# Substitutions in an antibody Fv against a YbaB/EbfC family protein

The target is a YbaB/EbfC DNA-binding family protein from Kibdelosporangium: MSPSLDDLAALHRRVAEISVSVTAPRKIVTVTVGQHGQITDLQFPSSAYLGLTPADLATTVMRTLRQAQAQARERVATLLAPVVPPHFDLTGPLPVETDEPDESGIFRKLIS

The starting Fv, with VH and VL each numbered sequentially: VH: EVQLVESGGGLVQPGGSLRLSCAASGFDISDNEMHWVRQAPGKGLEWVASIRPEFNLKSYADSVKGRFTISADTSKNTAYLQMNSLRAEDTAVYYCAREASHSFDYWGQGTLVTVSS VL: DIQMTQSPSSLSASVGDRVTITCRASQSIDIWLAWYQQKPGKAPKLLIYSASTLQSGVPSRFSGSRSGTDFTLTISSLQPEDFATYYCQQYSDEPLTFGQGTKVEIK

Modelled complex:
Amino acid sequence: MSPSLDDLAALHRRVAEISVSVTAPRKIVTVTVGQHGQITDLQFPSSAYLGLTPADLATTVMRTLRQAQAQARERVATLLAPVVPPHFDLTGPLPVETDEPDESGIFRKLIS
Amino acid sequence: EVQLVESGGGLVQPGGSLRLSCAASGFDISDNEMHWVRQAPGKGLEWVASIRPEFNLKSYADSVKGRFTISADTSKNTAYLQMNSLRAEDTAVYYCAREASHSFDYWGQGTLVTVSS
Amino acid sequence: DIQMTQSPSSLSASVGDRVTITCRASQSIDIWLAWYQQKPGKAPKLLIYSASTLQSGVPSRFSGSRSGTDFTLTISSLQPEDFATYYCQQYSDEPLTFGQGTKVEIK
């Protein structure tokens, strides 16, 4: 059964709404990313970051970002699994083309 | 090779004091977070205190706050735990541990503290 | 404070058995959970950090997983050297807290 245009539109909206936040150990930093892994927010939820050198803080931010991006990829893959052909690989990085998120490339592959 | 060696444990009366040492080798404690974790005989693990020596940042479990003081001497590459007003429930093997990647990857052999009349 | 509820408290198993130990956090700790092995008279040894990442030198029969606030340590085929006590530990928030331990004994 092929998905309807309404079903695909609803799915596109749900993917576009994905937002994942990860907080580093000891609440050093919270990083939020969207469905493309793009950073949408970065917060220092406490003064704990003051206990790190700038280099250690930068490392912590980057590790936290990579974890947030991995969780976002997993969530996108979970949402798309019911409508994706069995051989299609959803585990890789998603295309990022614009500041306004657009999953049209993935939808085009799914429709073709 | 990374090593942590605790010393200073022993028998002490309630209300007494002891100072534990944790001598580190194979890494610089000023670049690491150092911890004390204790284990009462036949019981589980309990976190006690931590220090980030570079910033002299210290944290304590509620059970020891006000009685124990963690410190470090980076020139000797050694962390310390000053334990005052000791109680019977402080009886335990005290381990020092290094935190790397936010987990305890190296532990010392432990030193026994017995608080008894 | 974050409580770590570990189960079972003890279990008996034979060499070759698949062993599963669980740990539940009282609130979210993201993936910031470690598993330790401790043998009598010895310091704990780190097995797994970040819920599922194997520490260097730890055999691949050990694995960890997460579902929400539920964490699992699995030993796929128990070996004689694996009879020990296992602890989970969260390092998301201070105070750092441990589960009460699971003793794995020879059946």

None of these binders has been made or assayed, so all structures and binding effects are predictions.

1. As a result of VH E54T + VL D93W, much of the predicted affinity is lost relative to the starting design, our first reference. VL D93 in CDR-L3 forms a salt bridge with target K27, while VH E54 in CDR-H2 only grazes target T53. The variant has no reliable pose, but trading a charge pair for a bulky indole seems the likelier cause.

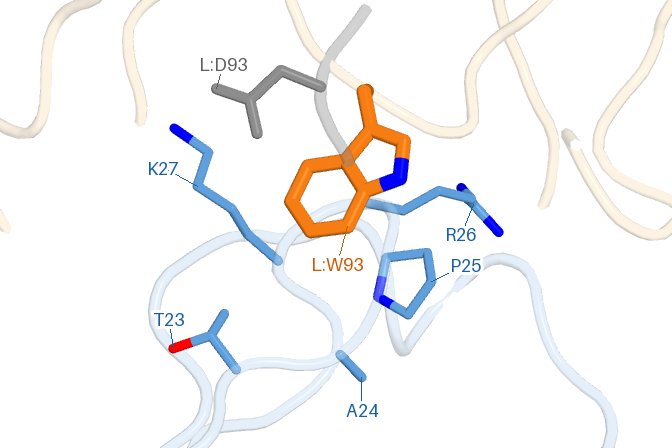
VL D93W near target P25, R26 and K27, with the old side chain gray, the new one orange and target residues blue. Throughout, dashed lines are the polar contacts of just the one model drawn; the text follows the consensus of the predictions, so the two can differ.

2. Carrying VH E99L + VL I31F, the binder is expected to bind far worse than the reference. VH E99 in CDR-H3 pairs with target R26, and VL I31 in CDR-L1 rests against target Q67. Leucine cannot balance the arginine's charge, and phenylalanine may crowd the helix bearing target Q67. Without a dependable model of the complex, either explanation remains open.

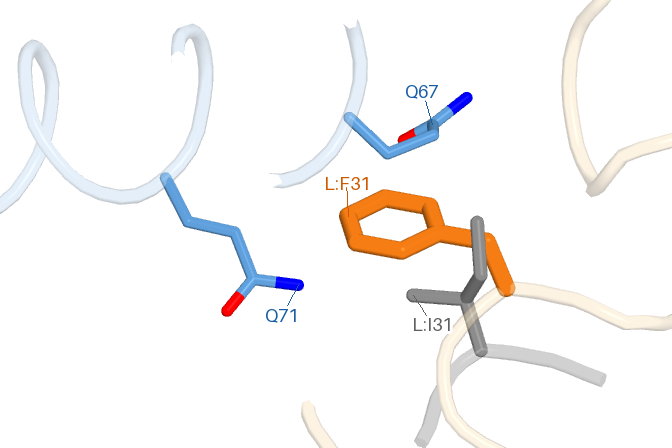
VL I31F beside target Q67 and Q71.

3. VL I31M + VL D93S, compared with the reference, is predicted to reduce affinity sharply. The new contacts cannot be placed with confidence. Serine cannot keep the salt bridge to target K27, and flexible methionine may fit target Q67 less well than branched isoleucine. Both a large and a small neutral replacement for VL D93 have now accompanied heavy losses, suggesting that its charge matters.

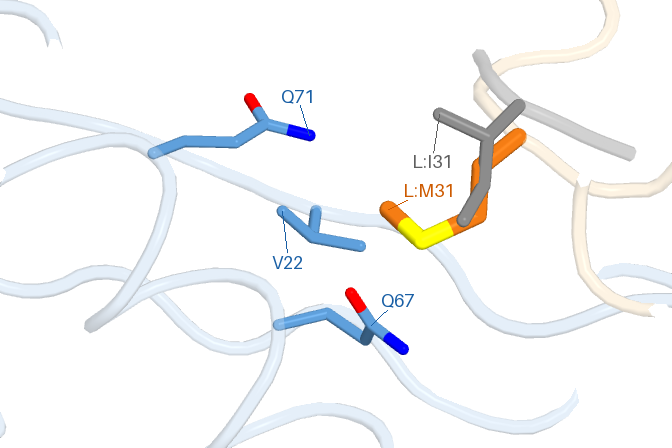
VL I31M with target V22, Q67 and Q71.

4. In silico, VH S101H + VL I31V should raise affinity for the target. VH S101 in CDR-H3 hardly reaches target R63, whereas histidine lies against it and forms a hydrogen bond. The smaller VL V31 keeps the contact with target Q67, which neighboring VL W32 now shares. The histidine's reach is a plausible source of the gain, though valine may contribute too. Both substitutions enter the reference.

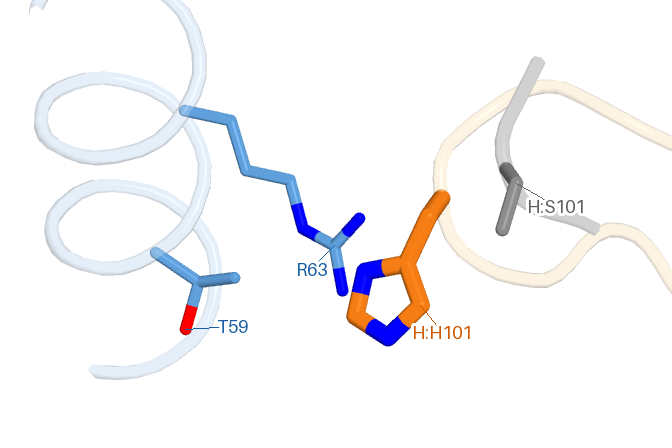
VH S101H next to target T59 and R63.

5. The sequence containing VH E33L + VH E54D is modelled as binding more loosely. VH E33 in CDR-H1 forms a salt bridge with target R26, which leucine scarcely touches, and the bridge from VL E94 to that arginine also disappears. VH 54 stays marginal to target T53 with either acid, so the loss probably comes from the changes around the arginine.

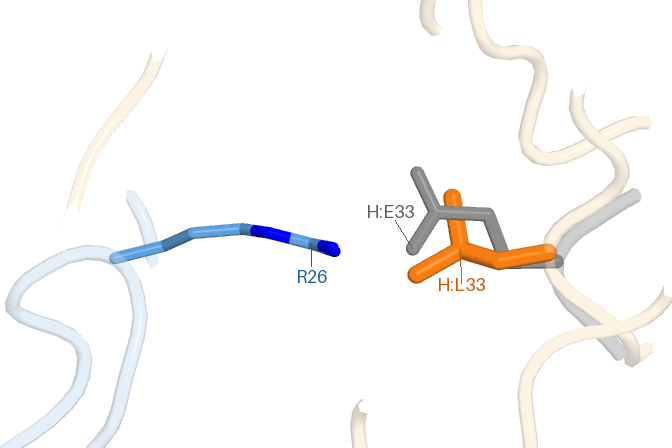
VH E33L and target R26.

6. As a result of VH R52K + VL Y91F, predicted affinity falls steeply. In the reference, VH R52 in CDR-H2 hydrogen bonds to the backbone of target G51, despite lying near the like charge of target R26. VL Y91 in CDR-L3 sits against target P25. Both substitutions look conservative, yet no trustworthy pose emerges, so the guanidinium group, the phenolic hydroxyl or both may be needed.

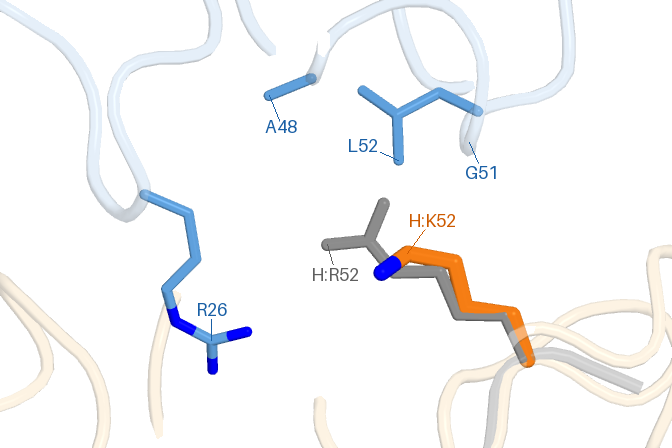
VH R52K overlaid on the reference pose, with target R26, G51 and L52.

7. Carrying VL Y91G + VL L96W, the binder should bind much more weakly, according to the prediction. Glycine removes the ring that meets target P25 and may loosen CDR-L3. Tryptophan adds bulk in the same loop, where VL L96 just brushes target R26. The variant's placement is uncertain, so a cavity and crowding are only possible explanations.

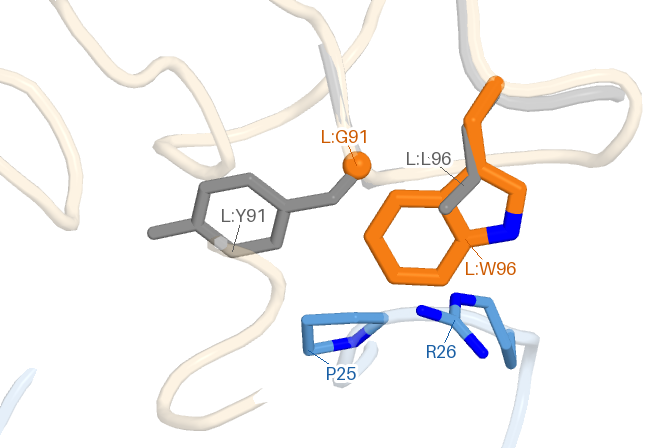
VL Y91G + VL L96W superimposed on the reference pose, beside target P25 and R26.

8. VL Y49L + VL Y91I is predicted to leave affinity far below that of the reference. VL Y49 is a framework residue at the fringe of target R63, while VL Y91 contacts target P25 directly. No reliable pose shows the replacements. Aromatic faces pair well with proline rings, however, and branched isoleucine may be a poor stand-in.

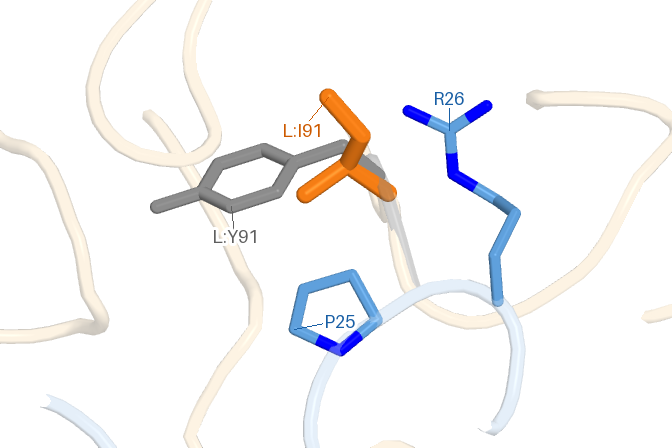
VL Y91I near target P25 and R26.

9. In silico, VH R52Q + VL S92D should lower affinity greatly, with no settled binding geometry. Glutamine may be too short to reach the backbone of target G51 as arginine does. VL S92 bonds to target R26 backbone to backbone, which aspartate could do in principle, but a third consecutive acid beside VL D93 and VL E94 might distort the loop.

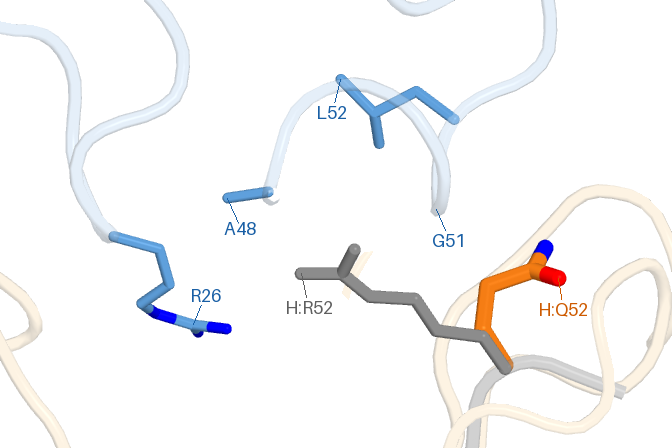
VH R52Q placed on the reference pose, with target R26, G51 and L52.

10. The sequence containing VH H35Y + VH H101Y is computed to bind about as tightly as the reference. VH 35 in CDR-H1 remains at the edge of target R26. VH Y101 still leans on target R63 but loses that hydrogen bond, instead contacting and hydrogen bonding to target D56. This looks like an even exchange between polar rings, and neither substitution is kept.

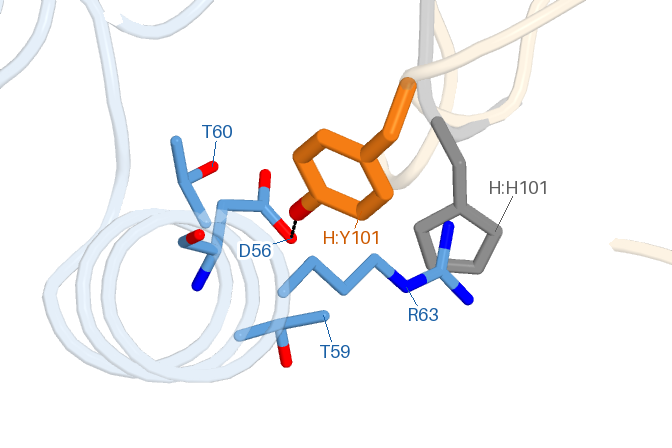
VH H101Y among target D56, T59, T60 and R63.

11. As a result of VH F55V + VL V31N, predicted affinity is lost. VH F55 in CDR-H2 spans target G51, L52 and T53, of which valine reaches only the glycine. VL N31 swaps packing against target Q67 for a hydrogen bond, and VL D93 gains packing with target K27. These additions apparently fail to repay the lost nonpolar contact.

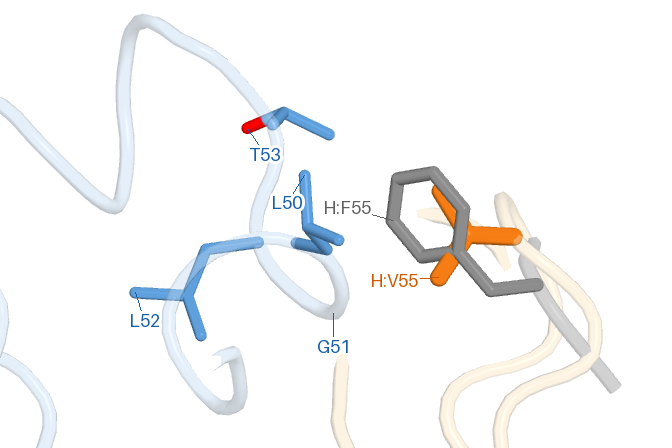
VH F55V alongside target L50, G51, L52 and T53.

12. Carrying VH F55G + VL Y91W, the binder is predicted to fall far behind the reference in affinity. Glycine leaves no side chain to cover target G51 through T53. Tryptophan keeps an aromatic ring available for target P25 but may be too large for the tyrosine's space. The complex is too uncertain to tell which matters more.

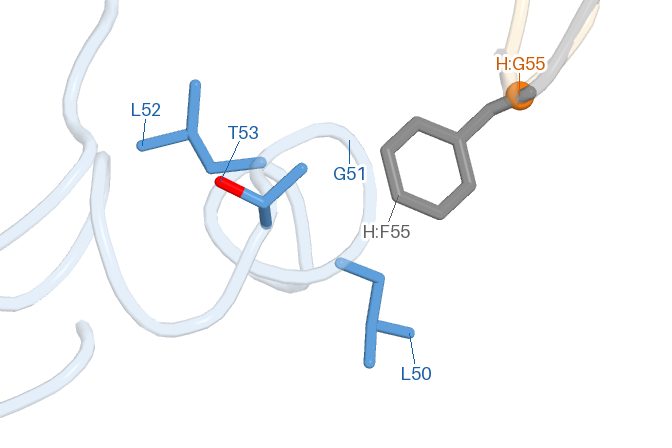
VH F55G mapped onto the reference pose, with target L50 through T53.

13. VH E33M + VL D30F, compared with the reference, is predicted to reduce affinity severely. Methionine gives up the salt bridge to target R26 and barely reaches it. In CDR-L1, phenylalanine replaces a hydrogen bond to target Q71 with packing against target V22 and Q71. Together with step 5, this suggests that VH 33 needs its acid, although the lost hydrogen bond may add to the cost.

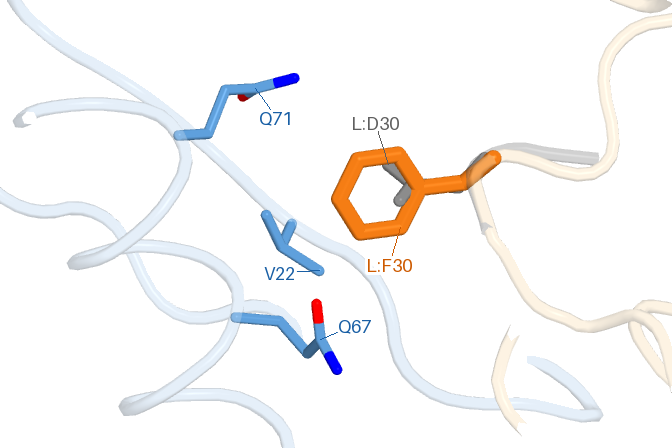
VL D30F with target V22, Q67 and Q71.

14. In silico, VH R52Y + VL D30F should weaken binding by a wide margin. The original side chains hydrogen bond to the backbone of target G51 and to target Q71, respectively. The variant yields no credible pose, but a rigid tyrosine is unlikely to reproduce arginine's geometry, and phenylalanine has no polar group to offer the glutamine.

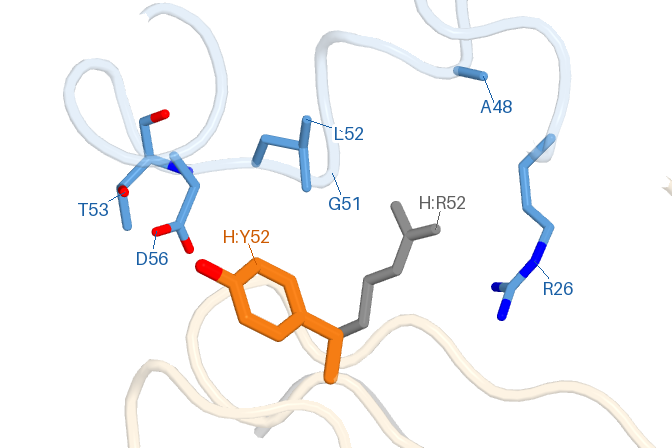
VH R52Y overlaid on the reference pose, near target R26, G51 and D56.

15. The sequence containing VH F55V + VL Y49R is expected to bind far more loosely. Its contacts are unresolved, but valine already covers less of target G51 through T53 in step 11. The framework substitution also brings a positive charge near target R63, and repulsion there could help explain why this loss is larger.

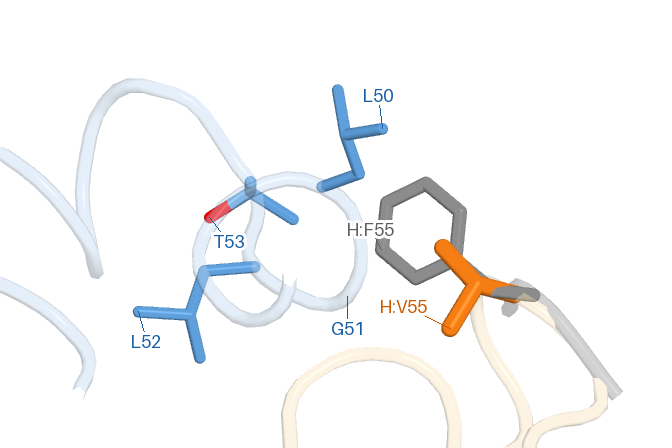
VH F55V set on the reference pose, beside target G51, L52 and T53.

16. As a result of VL D30M + VL L96F, computed affinity drops heavily, and the binder cannot be placed reliably. Methionine is a poor replacement for the aspartate that hydrogen bonds to target Q71. Phenylalanine, like tryptophan in step 7, enlarges VL 96 near target R26, where there may be little room for a ring.

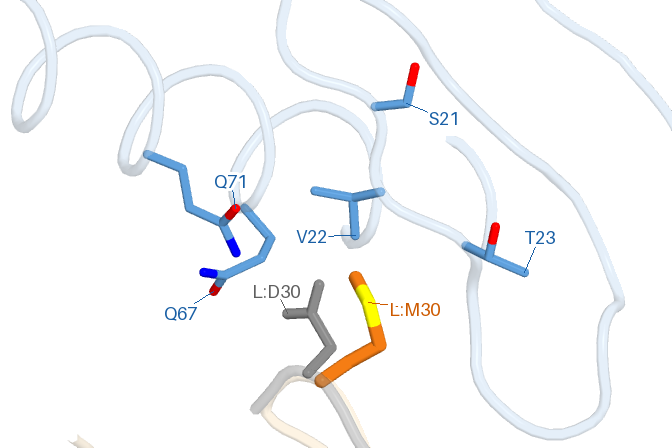
VL D30M superimposed on the reference pose, with target V22, Q67 and Q71.

17. Carrying VL D30N + VL E94L, the binder is predicted to bind better than the reference. Asparagine keeps the hydrogen bond to target Q71 without the charge. In CDR-L3, leucine gives up a salt bridge to target R26 but still lies against it. The contacts alone do not explain the gain. Perhaps VH E33 and VH E99 already satisfy the arginine, making a third acid costly to bury. Both substitutions are carried forward.

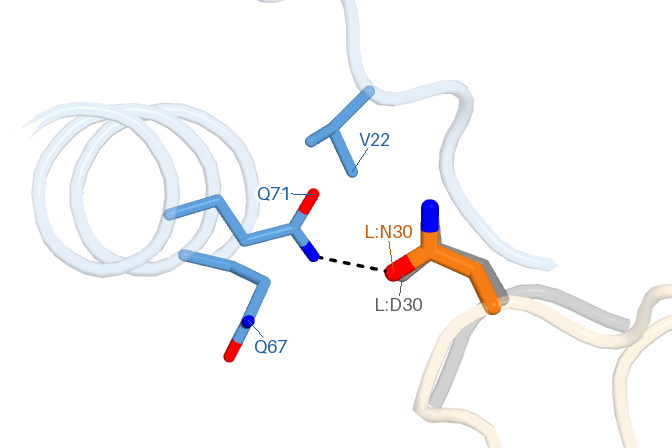
VL D30N near target V22, Q67 and Q71.

18. VH E54L + VH H102Y, compared with the updated reference, is predicted to enhance affinity. In CDR-H3, histidine packs only against target P25, while tyrosine also reaches target R26 and T60 and hydrogen bonds to the threonine. VL Y91 regains a backbone hydrogen bond to target R26, and VL L96 closes against that residue. VH 54 still only skims target T53, so the tyrosine is the likelier contributor, though it is never tested alone. Both substitutions are kept.

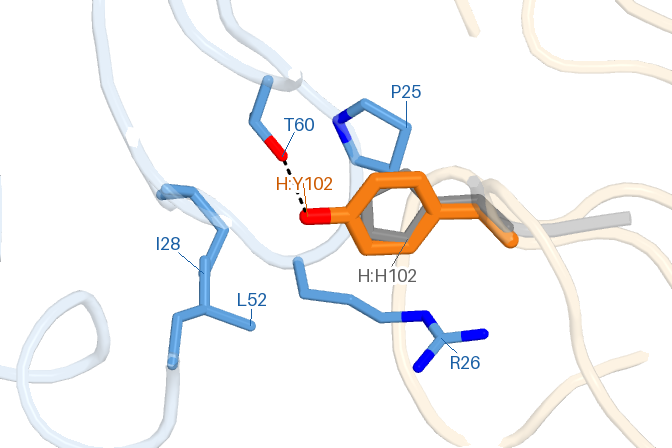
VH H102Y among target P25, R26 and T60.

The best design comes from step 18 and carries VH E54L + S101H + H102Y and VL D30N + I31V + E94L. It has a confidently modelled interface and is predicted to bind far better than the starting Fv.

Its sequence is: VH: EVQLVESGGGLVQPGGSLRLSCAASGFDISDNEMHWVRQAPGKGLEWVASIRPLFNLKSYADSVKGRFTISADTSKNTAYLQMNSLRAEDTAVYYCAREAHYSFDYWGQGTLVTVSS VL: DIQMTQSPSSLSASVGDRVTITCRASQSINVWLAWYQQKPGKAPKLLIYSASTLQSGVPSRFSGSRSGTDFTLTISSLQPEDFATYYCQQYSDLPLTFGQGTKVEIK

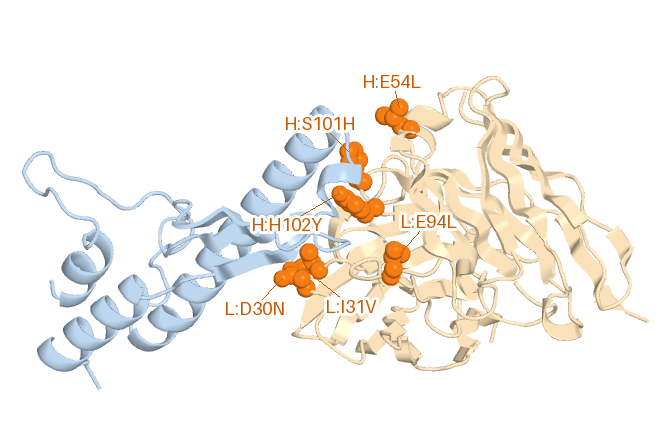
The whole final complex, with the target pale blue, the binder pale orange and side chains that differ from the start as orange spheres.

For this target, the predictions favor a binder built around the target loop of P25, R26 and K27. That means acids at VH 33 and VH 99 for the arginine, and another at VL 93 for the lysine. Aromatic VL W32, VL Y91 and VH Y102 surround the proline. The backbones of VL 91 and VL 92 hydrogen bond to the arginine, while leucines at VL 94 and VL 96 pack against it.

Around that center, they favor arginine at VH 52 for target G51 and D56, and phenylalanine at VH 55 across target G51 through T53. Along the target helix, the preferred side chains are a polar ring at VH 101 for R63, a compact valine at VL 31 for Q67, and a small hydrogen bonding residue at VL 30 for Q71.

They argue against neutralizing the three retained acids, replacing VH R52 or VL Y91, shrinking VH F55, or putting larger hydrophobic residues at VL 30, 31 or 96. Not every salt bridge needs preserving, as VL E94L illustrates. Because every step changes two residues, each of these single-position preferences remains an inference.